Side-chain replacements in a minibinder against an IclR family regulator

A lone histidine, set among alanines and serines on a helical surface, marked the binding site on the target, an IclR family transcriptional regulator from Actinomycetes. All structures and effects on binding were computed from a model of the interface, and none was measured.

Target sequence: MAELNTVLGKIMAVLNAYGVDDDELGFAELQRRTGLPKATLHRLLGDLTEVRLLDQASRGYRLGGHLFQLGLRAAAERGLVEVAIPYLEDLYERTHETVHLGLREGHEVVYAAKLGGHRQASSPSRLGGRLPLHATAIGKALLALAPSDVQAAVLAAPLTRRAPRTVVAPGILRRQLEAIAETGVAYEFEESQVGLACVASPVLDGDQVVAAVSVAGPAERFDPRAHAASVHAAASGIALTLARRARLVER

Starting 64-residue binder: MVEERAYNLDNFMILFKMALGEGLSEDEIKELAELQASSFDPDKTEEEKKEARKKFREILREIQ

Predicted starting complex, target first:
Amino acid sequence: MAELNTVLGKIMAVLNAYGVDDDELGFAELQRRTGLPKATLHRLLGDLTEVRLLDQASRGYRLGGHLFQLGLRAAAERGLVEVAIPYLEDLYERTHETVHLGLREGHEVVYAAKLGGHRQASSPSRLGGRLPLHATAIGKALLALAPSDVQAAVLAAPLTRRAPRTVVAPGILRRQLEAIAETGVAYEFEESQVGLACVASPVLDGDQVVAAVSVAGPAERFDPRAHAASVHAAASGIALTLARRARLVER
Amino acid sequence: MVEERAYNLDNFMILFKMALGEGLSEDEIKELAELQASSFDPDKTEEEKKEARKKFREILREIQ
Repeated sequence: MAELNTVLGKIMAVLNAYGVDDDELGFAELQRRTGLPKATLHRLLGDLTEVRLLDQASRGYRLGGHLFQLGLRAAAERGLVEVAIPYLEDLYERTHETVHLGLREGHEVVYAAKLGGHRQASSPSRLGGRLPLHATAIGKALLALAPSDVQAAVLAAPLTRRAPRTVVAPGILRRQLEAIAETGVAYEFEESQVGLACVASPVLDGDQVVAAVSVAGPAERFDPRAHAASVHAAASGIALTLARRARLVER
Repeated sequence: MVEERAYNLDNFMILFKMALGEGLSEDEIKELAELQASSFDPDKTEEEKKEARKKFREILREIQ
């Protein structure tokens, strides 16, 4: 993106100041993150609130509901998320653990949906957040059926250690990916974070992986192998529903 | 105790019935559910599980 020293560039600086963990940011924090003069920022915050790109809250400003609506209209995954929700809810009702829907963008997982879990195991995921493909069950499910050039590029790059059990040897990862491509299930045992165990399965459109579904819970009480069939079934149900919807709109 | 045994068949029939509004017959859903159960069944050989997974994926592709 080109450097923009315009009203649009300043608007983007304010919006991009919000990280995945931020909810409300006060005026002083926004000024610190954007570097904008006080008078300029004050006027922009008023304008952004008026058009609902920001919402004013009790302790500052948060990203506005109109951004969410625009994201839904722009996102190709809108239909995917709508299709997936009932399957994700079924998984949550069976497990009461964290349930995710994830997409691949480049060499990362992007979380498109998340249903809550228990507080005993924190998850490094955030809705809209990104994690490396190799260090998560959902990422390995996406990677195992990714295009061969993506898989090769990930295996050739350094595999960042996230936790003591992260798989950082390309040969071991490659063997895991081959098994996942065969079985349709991926596991994670404390690889993205100590104390977290996960199971994931890819959502397939023909031979192409378009998403993955996962259940994650605390390693001390959650056995991902016991939930593999349920996660695989949910991923298959999403795939079937997507295929039927695509056929209904074709001419 | 944690079981490695495949899913409850009734639960997977319910899950795949969510796709009935998508044009699948009850027989097609039952076949998919039985193949999926076989692919996770610890009493099946690796060859039997592999064949079940192959058939499951073939049927899924045909629907798609």

The binder initially met this histidine, target His232, with Gln36, Phe40 and Phe56. Each step made replacements in the best binder so far, called the parent, and was compared with it.

Step 1. With alanine 19 to leucine and isoleucine 63 to leucine, predicted binding rose sharply. Ala19 had only grazed the target, whereas Leu19 reached target Leu240, plausibly burying more hydrophobic surface. Position 63 gave up packing against that leucine but kept its backbone hydrogen bond to target Arg247. The variant became the parent.

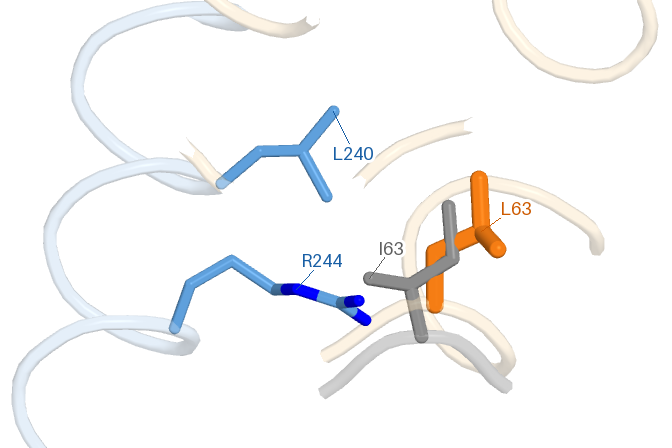
Isoleucine 63 (gray) to leucine (orange), with target Leu240 and Arg244 (blue). The close-ups each come from a single predicted structure, whose polar contacts are dashed; only those that persist from model to model count as bonds in the text.

Step 2. In the mutant with phenylalanine 12 to tyrosine and glutamine 36 to tyrosine, modelled binding was greatly diminished. The variant could not be placed reliably and was dropped. Gln36 had hydrogen-bonded to target His232 and the Ala229 backbone, where a bulky ring may not have fitted.

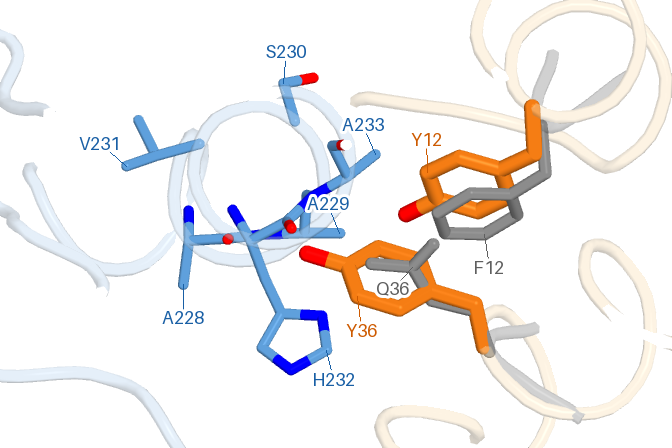
Glutamine 36 and phenylalanine 12 to tyrosine, overlaid on the parent's pose beside target Ala229, His232 and Ala233.

Step 3. The consequence of leucine 15 to methionine, glutamine 36 to glutamate and serine 38 to threonine was stronger predicted binding. Met15 reached beyond target Ala233 to Arg94, Ser230 and Ala234. Glu36 kept the hydrogen bond to target His232 and packed against it, while Thr38 stayed off the interface. Either contacting residue could have helped, and all three replacements were carried forward.

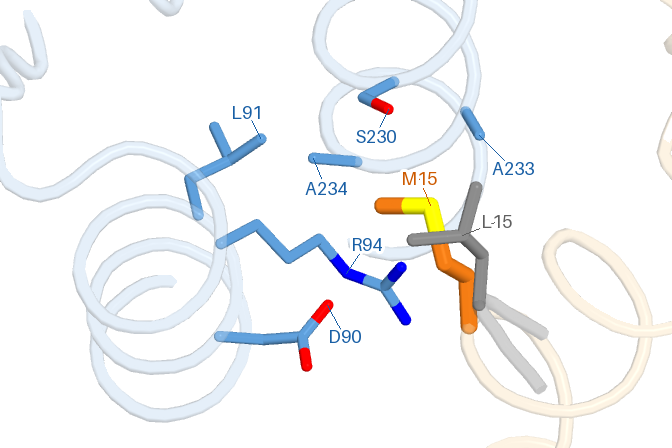
Leucine 15 to methionine, with target Arg94, Ser230, Ala233 and Ala234.

Step 4. Changing methionine 1 to serine, phenylalanine 12 to leucine and leucine 20 to glutamate left computed binding about as it was. Positions 1 and 20 made no lasting target contact, and Leu12 still rested on target Ala229, though no longer on Ala233. The ring at 12 therefore seemed dispensable. The parent was retained.

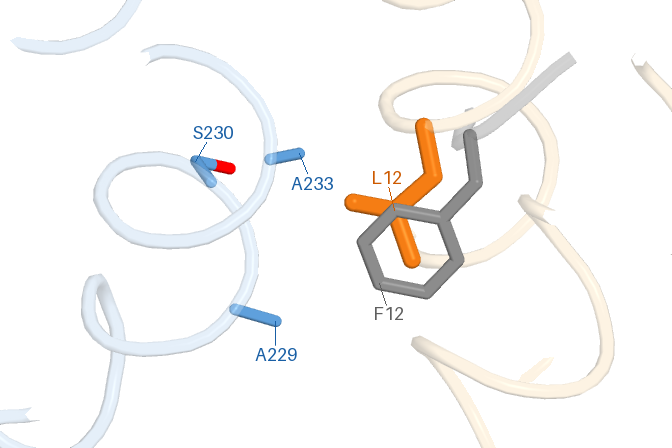
Phenylalanine 12 to leucine, with target Ala229, Ser230 and Ala233.

Step 5. The variant with asparagine 11 to glutamate and leucine 24 to tryptophan was a weaker predicted binder than the parent and was discarded. Position 11 still only brushed target Arg94. Trp24 added contact with target Leu240, but binder Glu22 stopped packing against target Arg244 and Arg245, suggesting that the large ring disturbed its neighbours.

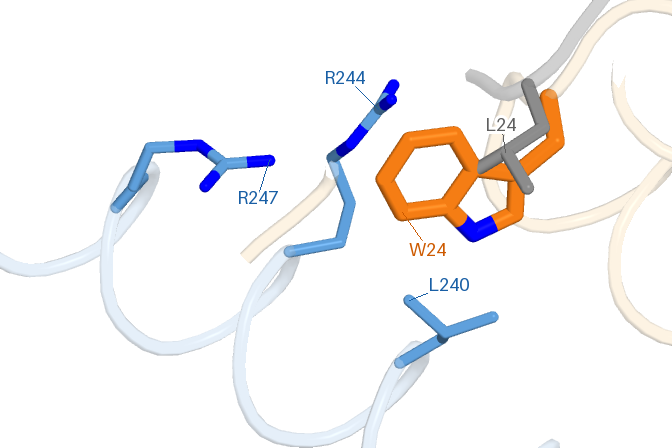
Leucine 24 to tryptophan, with target Leu240, Arg244 and Arg247.

Step 6. With phenylalanine 16 to leucine, glutamate 22 to tyrosine and phenylalanine 40 to tyrosine, predicted binding fell steeply. Leu16 lost target Ala233, Tyr22 forfeited the salt bridge to target Arg245, and the binder shifted. A new hydrogen bond from Tyr40 to the target Thr183 backbone evidently did not compensate, and the parent stood.

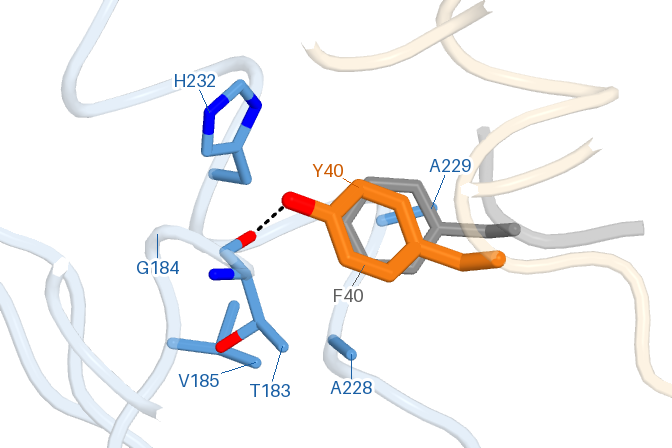
Phenylalanine 40 to tyrosine, with target Thr183, Val185, Ala228 and His232.

Step 7. The mutant with phenylalanine 16 to glutamine and leucine 63 to serine showed much diminished binding in the model and was dropped. Gln16 no longer held target Ala233, and Ser63 kept a backbone hydrogen bond to target Arg247 but not Arg244. The binder moved, perhaps because polar side chains covered this surface poorly.

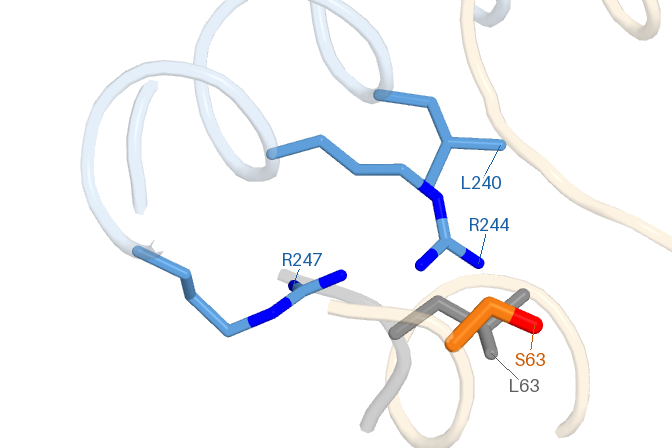
Leucine 63 to serine, with target Leu240, Arg244 and Arg247.

Step 8. The result of asparagine 11 to glutamine and arginine 57 to valine was weaker computed binding, so the parent remained. Gln11 gained hydrogen bonding to target Arg94, while Val57 lost only glancing contact with target Ala181, Glu182 and Leu204. These contacts did not explain the decline.

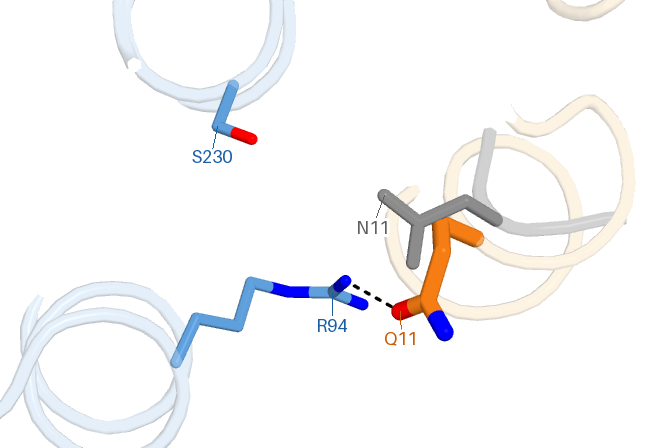
Asparagine 11 to glutamine, with target Arg94 and Ser230.

Step 9. Changing arginine 53 to isoleucine, phenylalanine 56 to asparagine and leucine 60 to phenylalanine greatly reduced predicted binding. Ile53 could not reproduce the salt bridge and hydrogen bond to target Glu182, and Asn56 lost the ring's packing against target His232 and Ser236. These losses probably outweighed Phe60's added contact with target Ala239. None was kept.

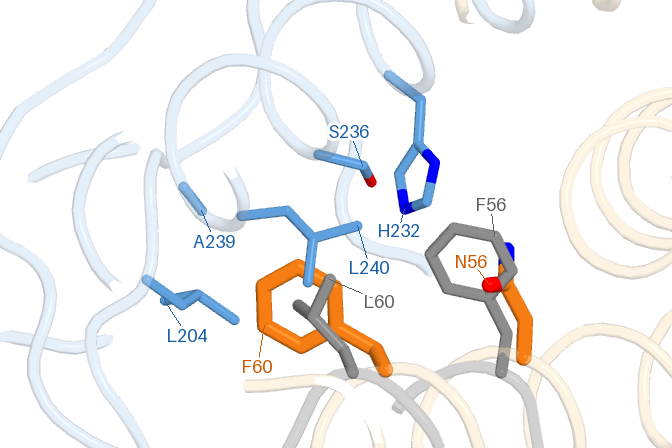
Leucine 60 to phenylalanine and phenylalanine 56 to asparagine, with target His232, Ser236, Ala239 and Leu240.

Step 10. The variant with phenylalanine 16 to alanine, glutamate 36 to threonine and leucine 63 to valine was predicted to bind far more weakly than the parent, which was retained. Ala16 lost target Ala233 and Thr36 scarcely reached target His232, suggesting that both were too short. Val63 did pack against target Leu240 and Arg244.

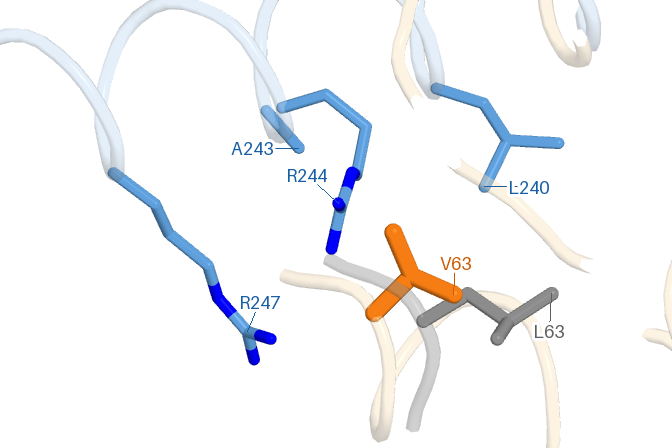
Leucine 63 to valine, with target Leu240, Arg244 and Arg247.

Step 11. With leucine 19 to arginine, phenylalanine 40 to methionine and arginine 61 to threonine, modelled binding dropped sharply. Arg19 left target Leu240 for Pro86, Tyr87 and a salt bridge with Asp90, possibly a poor exchange for hydrophobic burial. Met40 lost target Val185, and Thr61 lost the salt bridge to target Asp207. The parent stood.

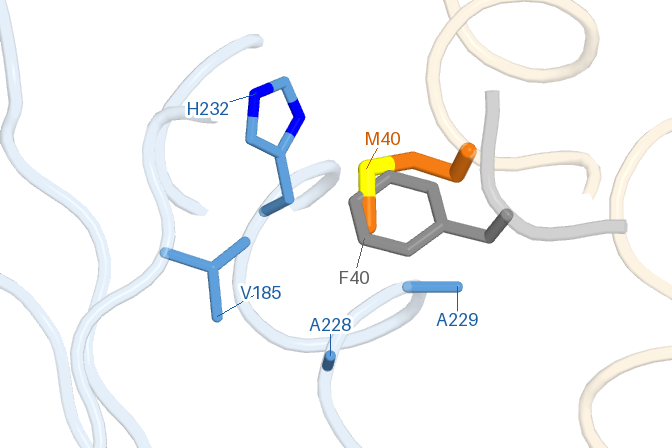
Phenylalanine 40 to methionine, with target Val185, Ala228, Ala229 and His232.

Step 12. In the mutant with methionine 15 to leucine, isoleucine 59 to leucine and glutamine 64 to alanine, predicted binding was enhanced, and it became the parent. The restored Leu15 kept target Arg94, Ser230 and Ala233, Leu59 stayed off the interface, and Ala64 shed hydrogen bonds to the target backbone at Leu204 and Gly206. The gain may have been indirect, as binder Met18, Leu19 and Leu24 newly packed against target Asp90, Gly237 and Leu240, respectively.

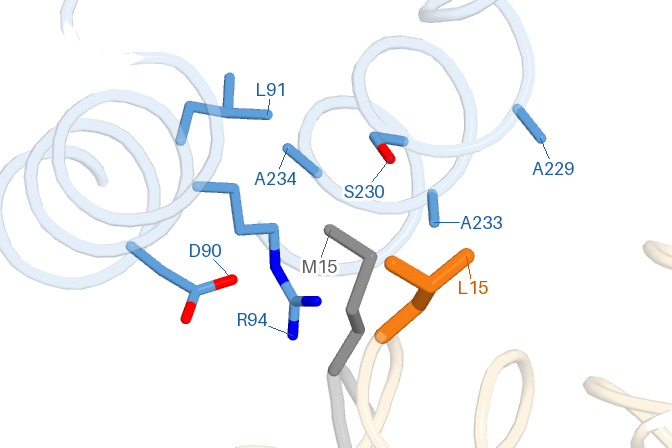
Methionine 15 to leucine, with target Arg94, Ser230, Ala233 and Ala234.

Step 13. The consequence of phenylalanine 12 to aspartate, phenylalanine 16 to glutamine and leucine 63 to isoleucine was much weaker computed binding. Asp12 traded target Ala229 for a salt bridge with Arg94, Gln16 lost target Ala233, and the binder shifted, undoing Leu15's packing. Position 63 kept its contacts, pointing to the lost rings as the likelier cause. The variant was discarded.

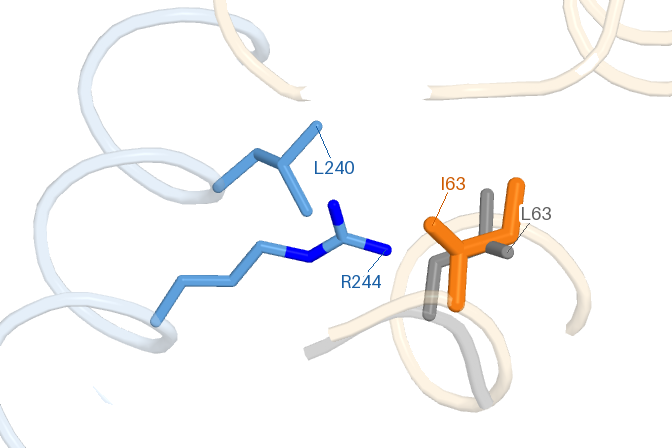
Leucine 63 to isoleucine, with target Leu240 and Arg244.

Step 14. Changing leucine 15 to valine and leucine 24 to glutamate reduced predicted binding severely, and neither was kept. The shorter Val15 held target Ala233 but missed Arg94 and Ser230. Glu24 replaced packing against target Leu240 and Arg244 with a salt bridge to the latter, which apparently could not offset the lost nonpolar contact.

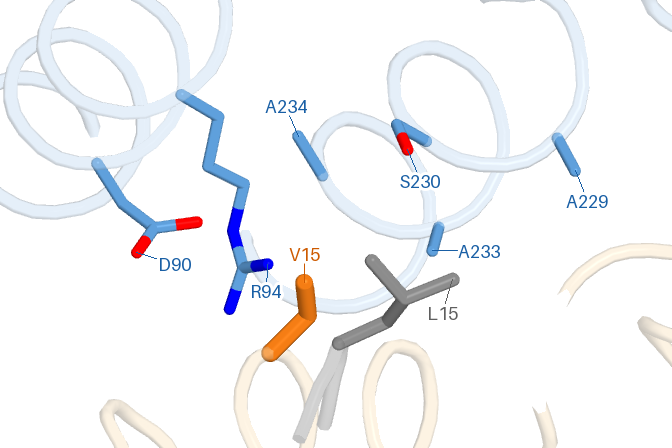
Leucine 15 to valine, with target Arg94, Ser230 and Ala233.

Step 15. The variant with phenylalanine 12 to tyrosine, phenylalanine 16 to tryptophan and leucine 63 to tryptophan was a weaker modelled binder than the parent and was set aside. Tyr12 gained target Ala233, but Trp16 lost it and Trp63 lost target Leu240. The tryptophans may have been too large to settle there.

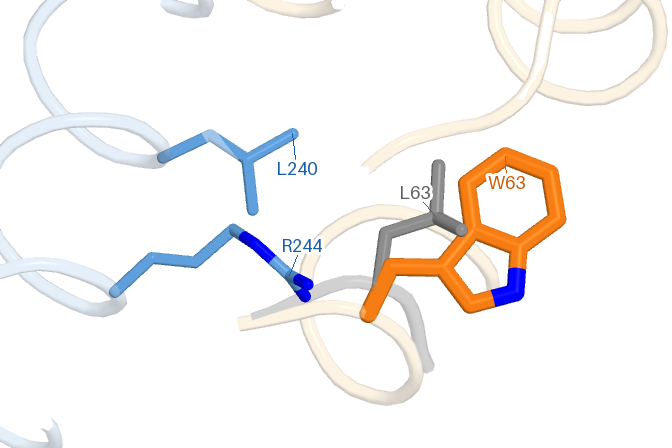
Leucine 63 to tryptophan, with target Leu240 and Arg244.

Step 16. With phenylalanine 40 to leucine and leucine 63 to isoleucine, predicted binding fell far below that of the parent, which was retained. No dependable arrangement of the complex emerged. Because Ile63 had kept its contacts in step 13, the likelier cause was removal of the ring spanning target Val185, Ala228, Ala229 and His232.

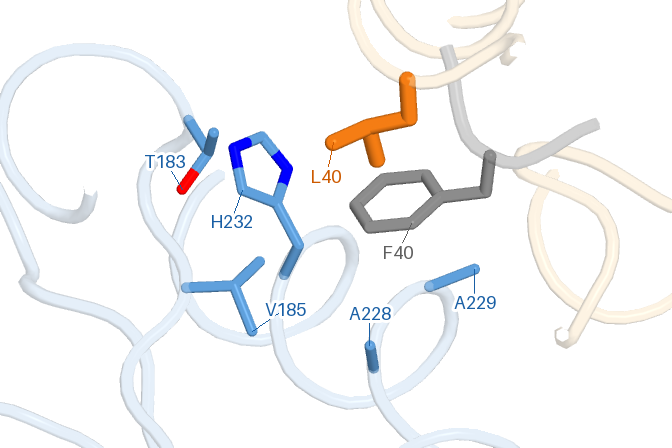
Phenylalanine 40 to leucine, with target Val185, Ala228, Ala229 and His232.

The best design came from step 12, with a confidently modelled interface and far stronger predicted binding than the start. Its net changes were Leu19, Glu36, Thr38, Leu59, Leu63 and Ala64.

Final sequence: MVEERAYNLDNFMILFKMLLGEGLSEDEIKELAELEATSFDPDKTEEEKKEARKKFRELLRELA

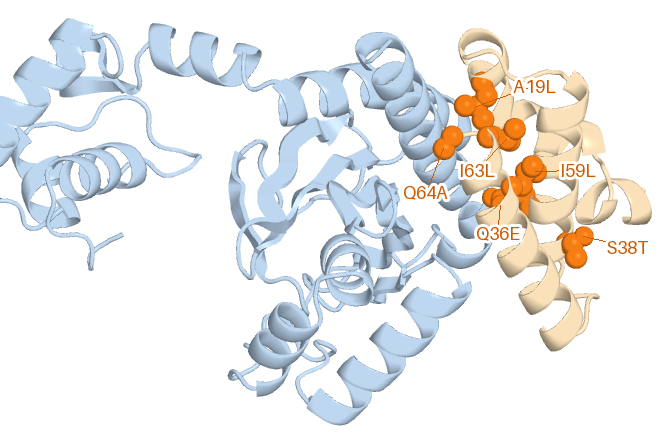
The final complex, with the target pale blue, the binder pale orange and side chains differing from the start as orange spheres.

Since replacements always came in groups, preferences at single positions remained inferences. The predictions favored hydrophobic cover over the target's small helical residues: phenylalanine at binder position 16 and leucine or methionine at 15 against target Ala233, and leucines at binder positions 19, 24, 60 and 63 around target Leu240. Around target His232, they favored binder Phe40 and Phe56, with a long hydrogen-bonding side chain such as glutamate at 36. Charge pairs flanked this core, binder Arg53 with target Glu182 and binder Glu22 with target Arg245. The predictions disfavored variants that replaced binder Phe16 or Phe40, shortened positions 15 or 36, placed tryptophan at 16, 24 or 63, or exchanged hydrophobic packing at 12, 19 or 24 for a new salt bridge.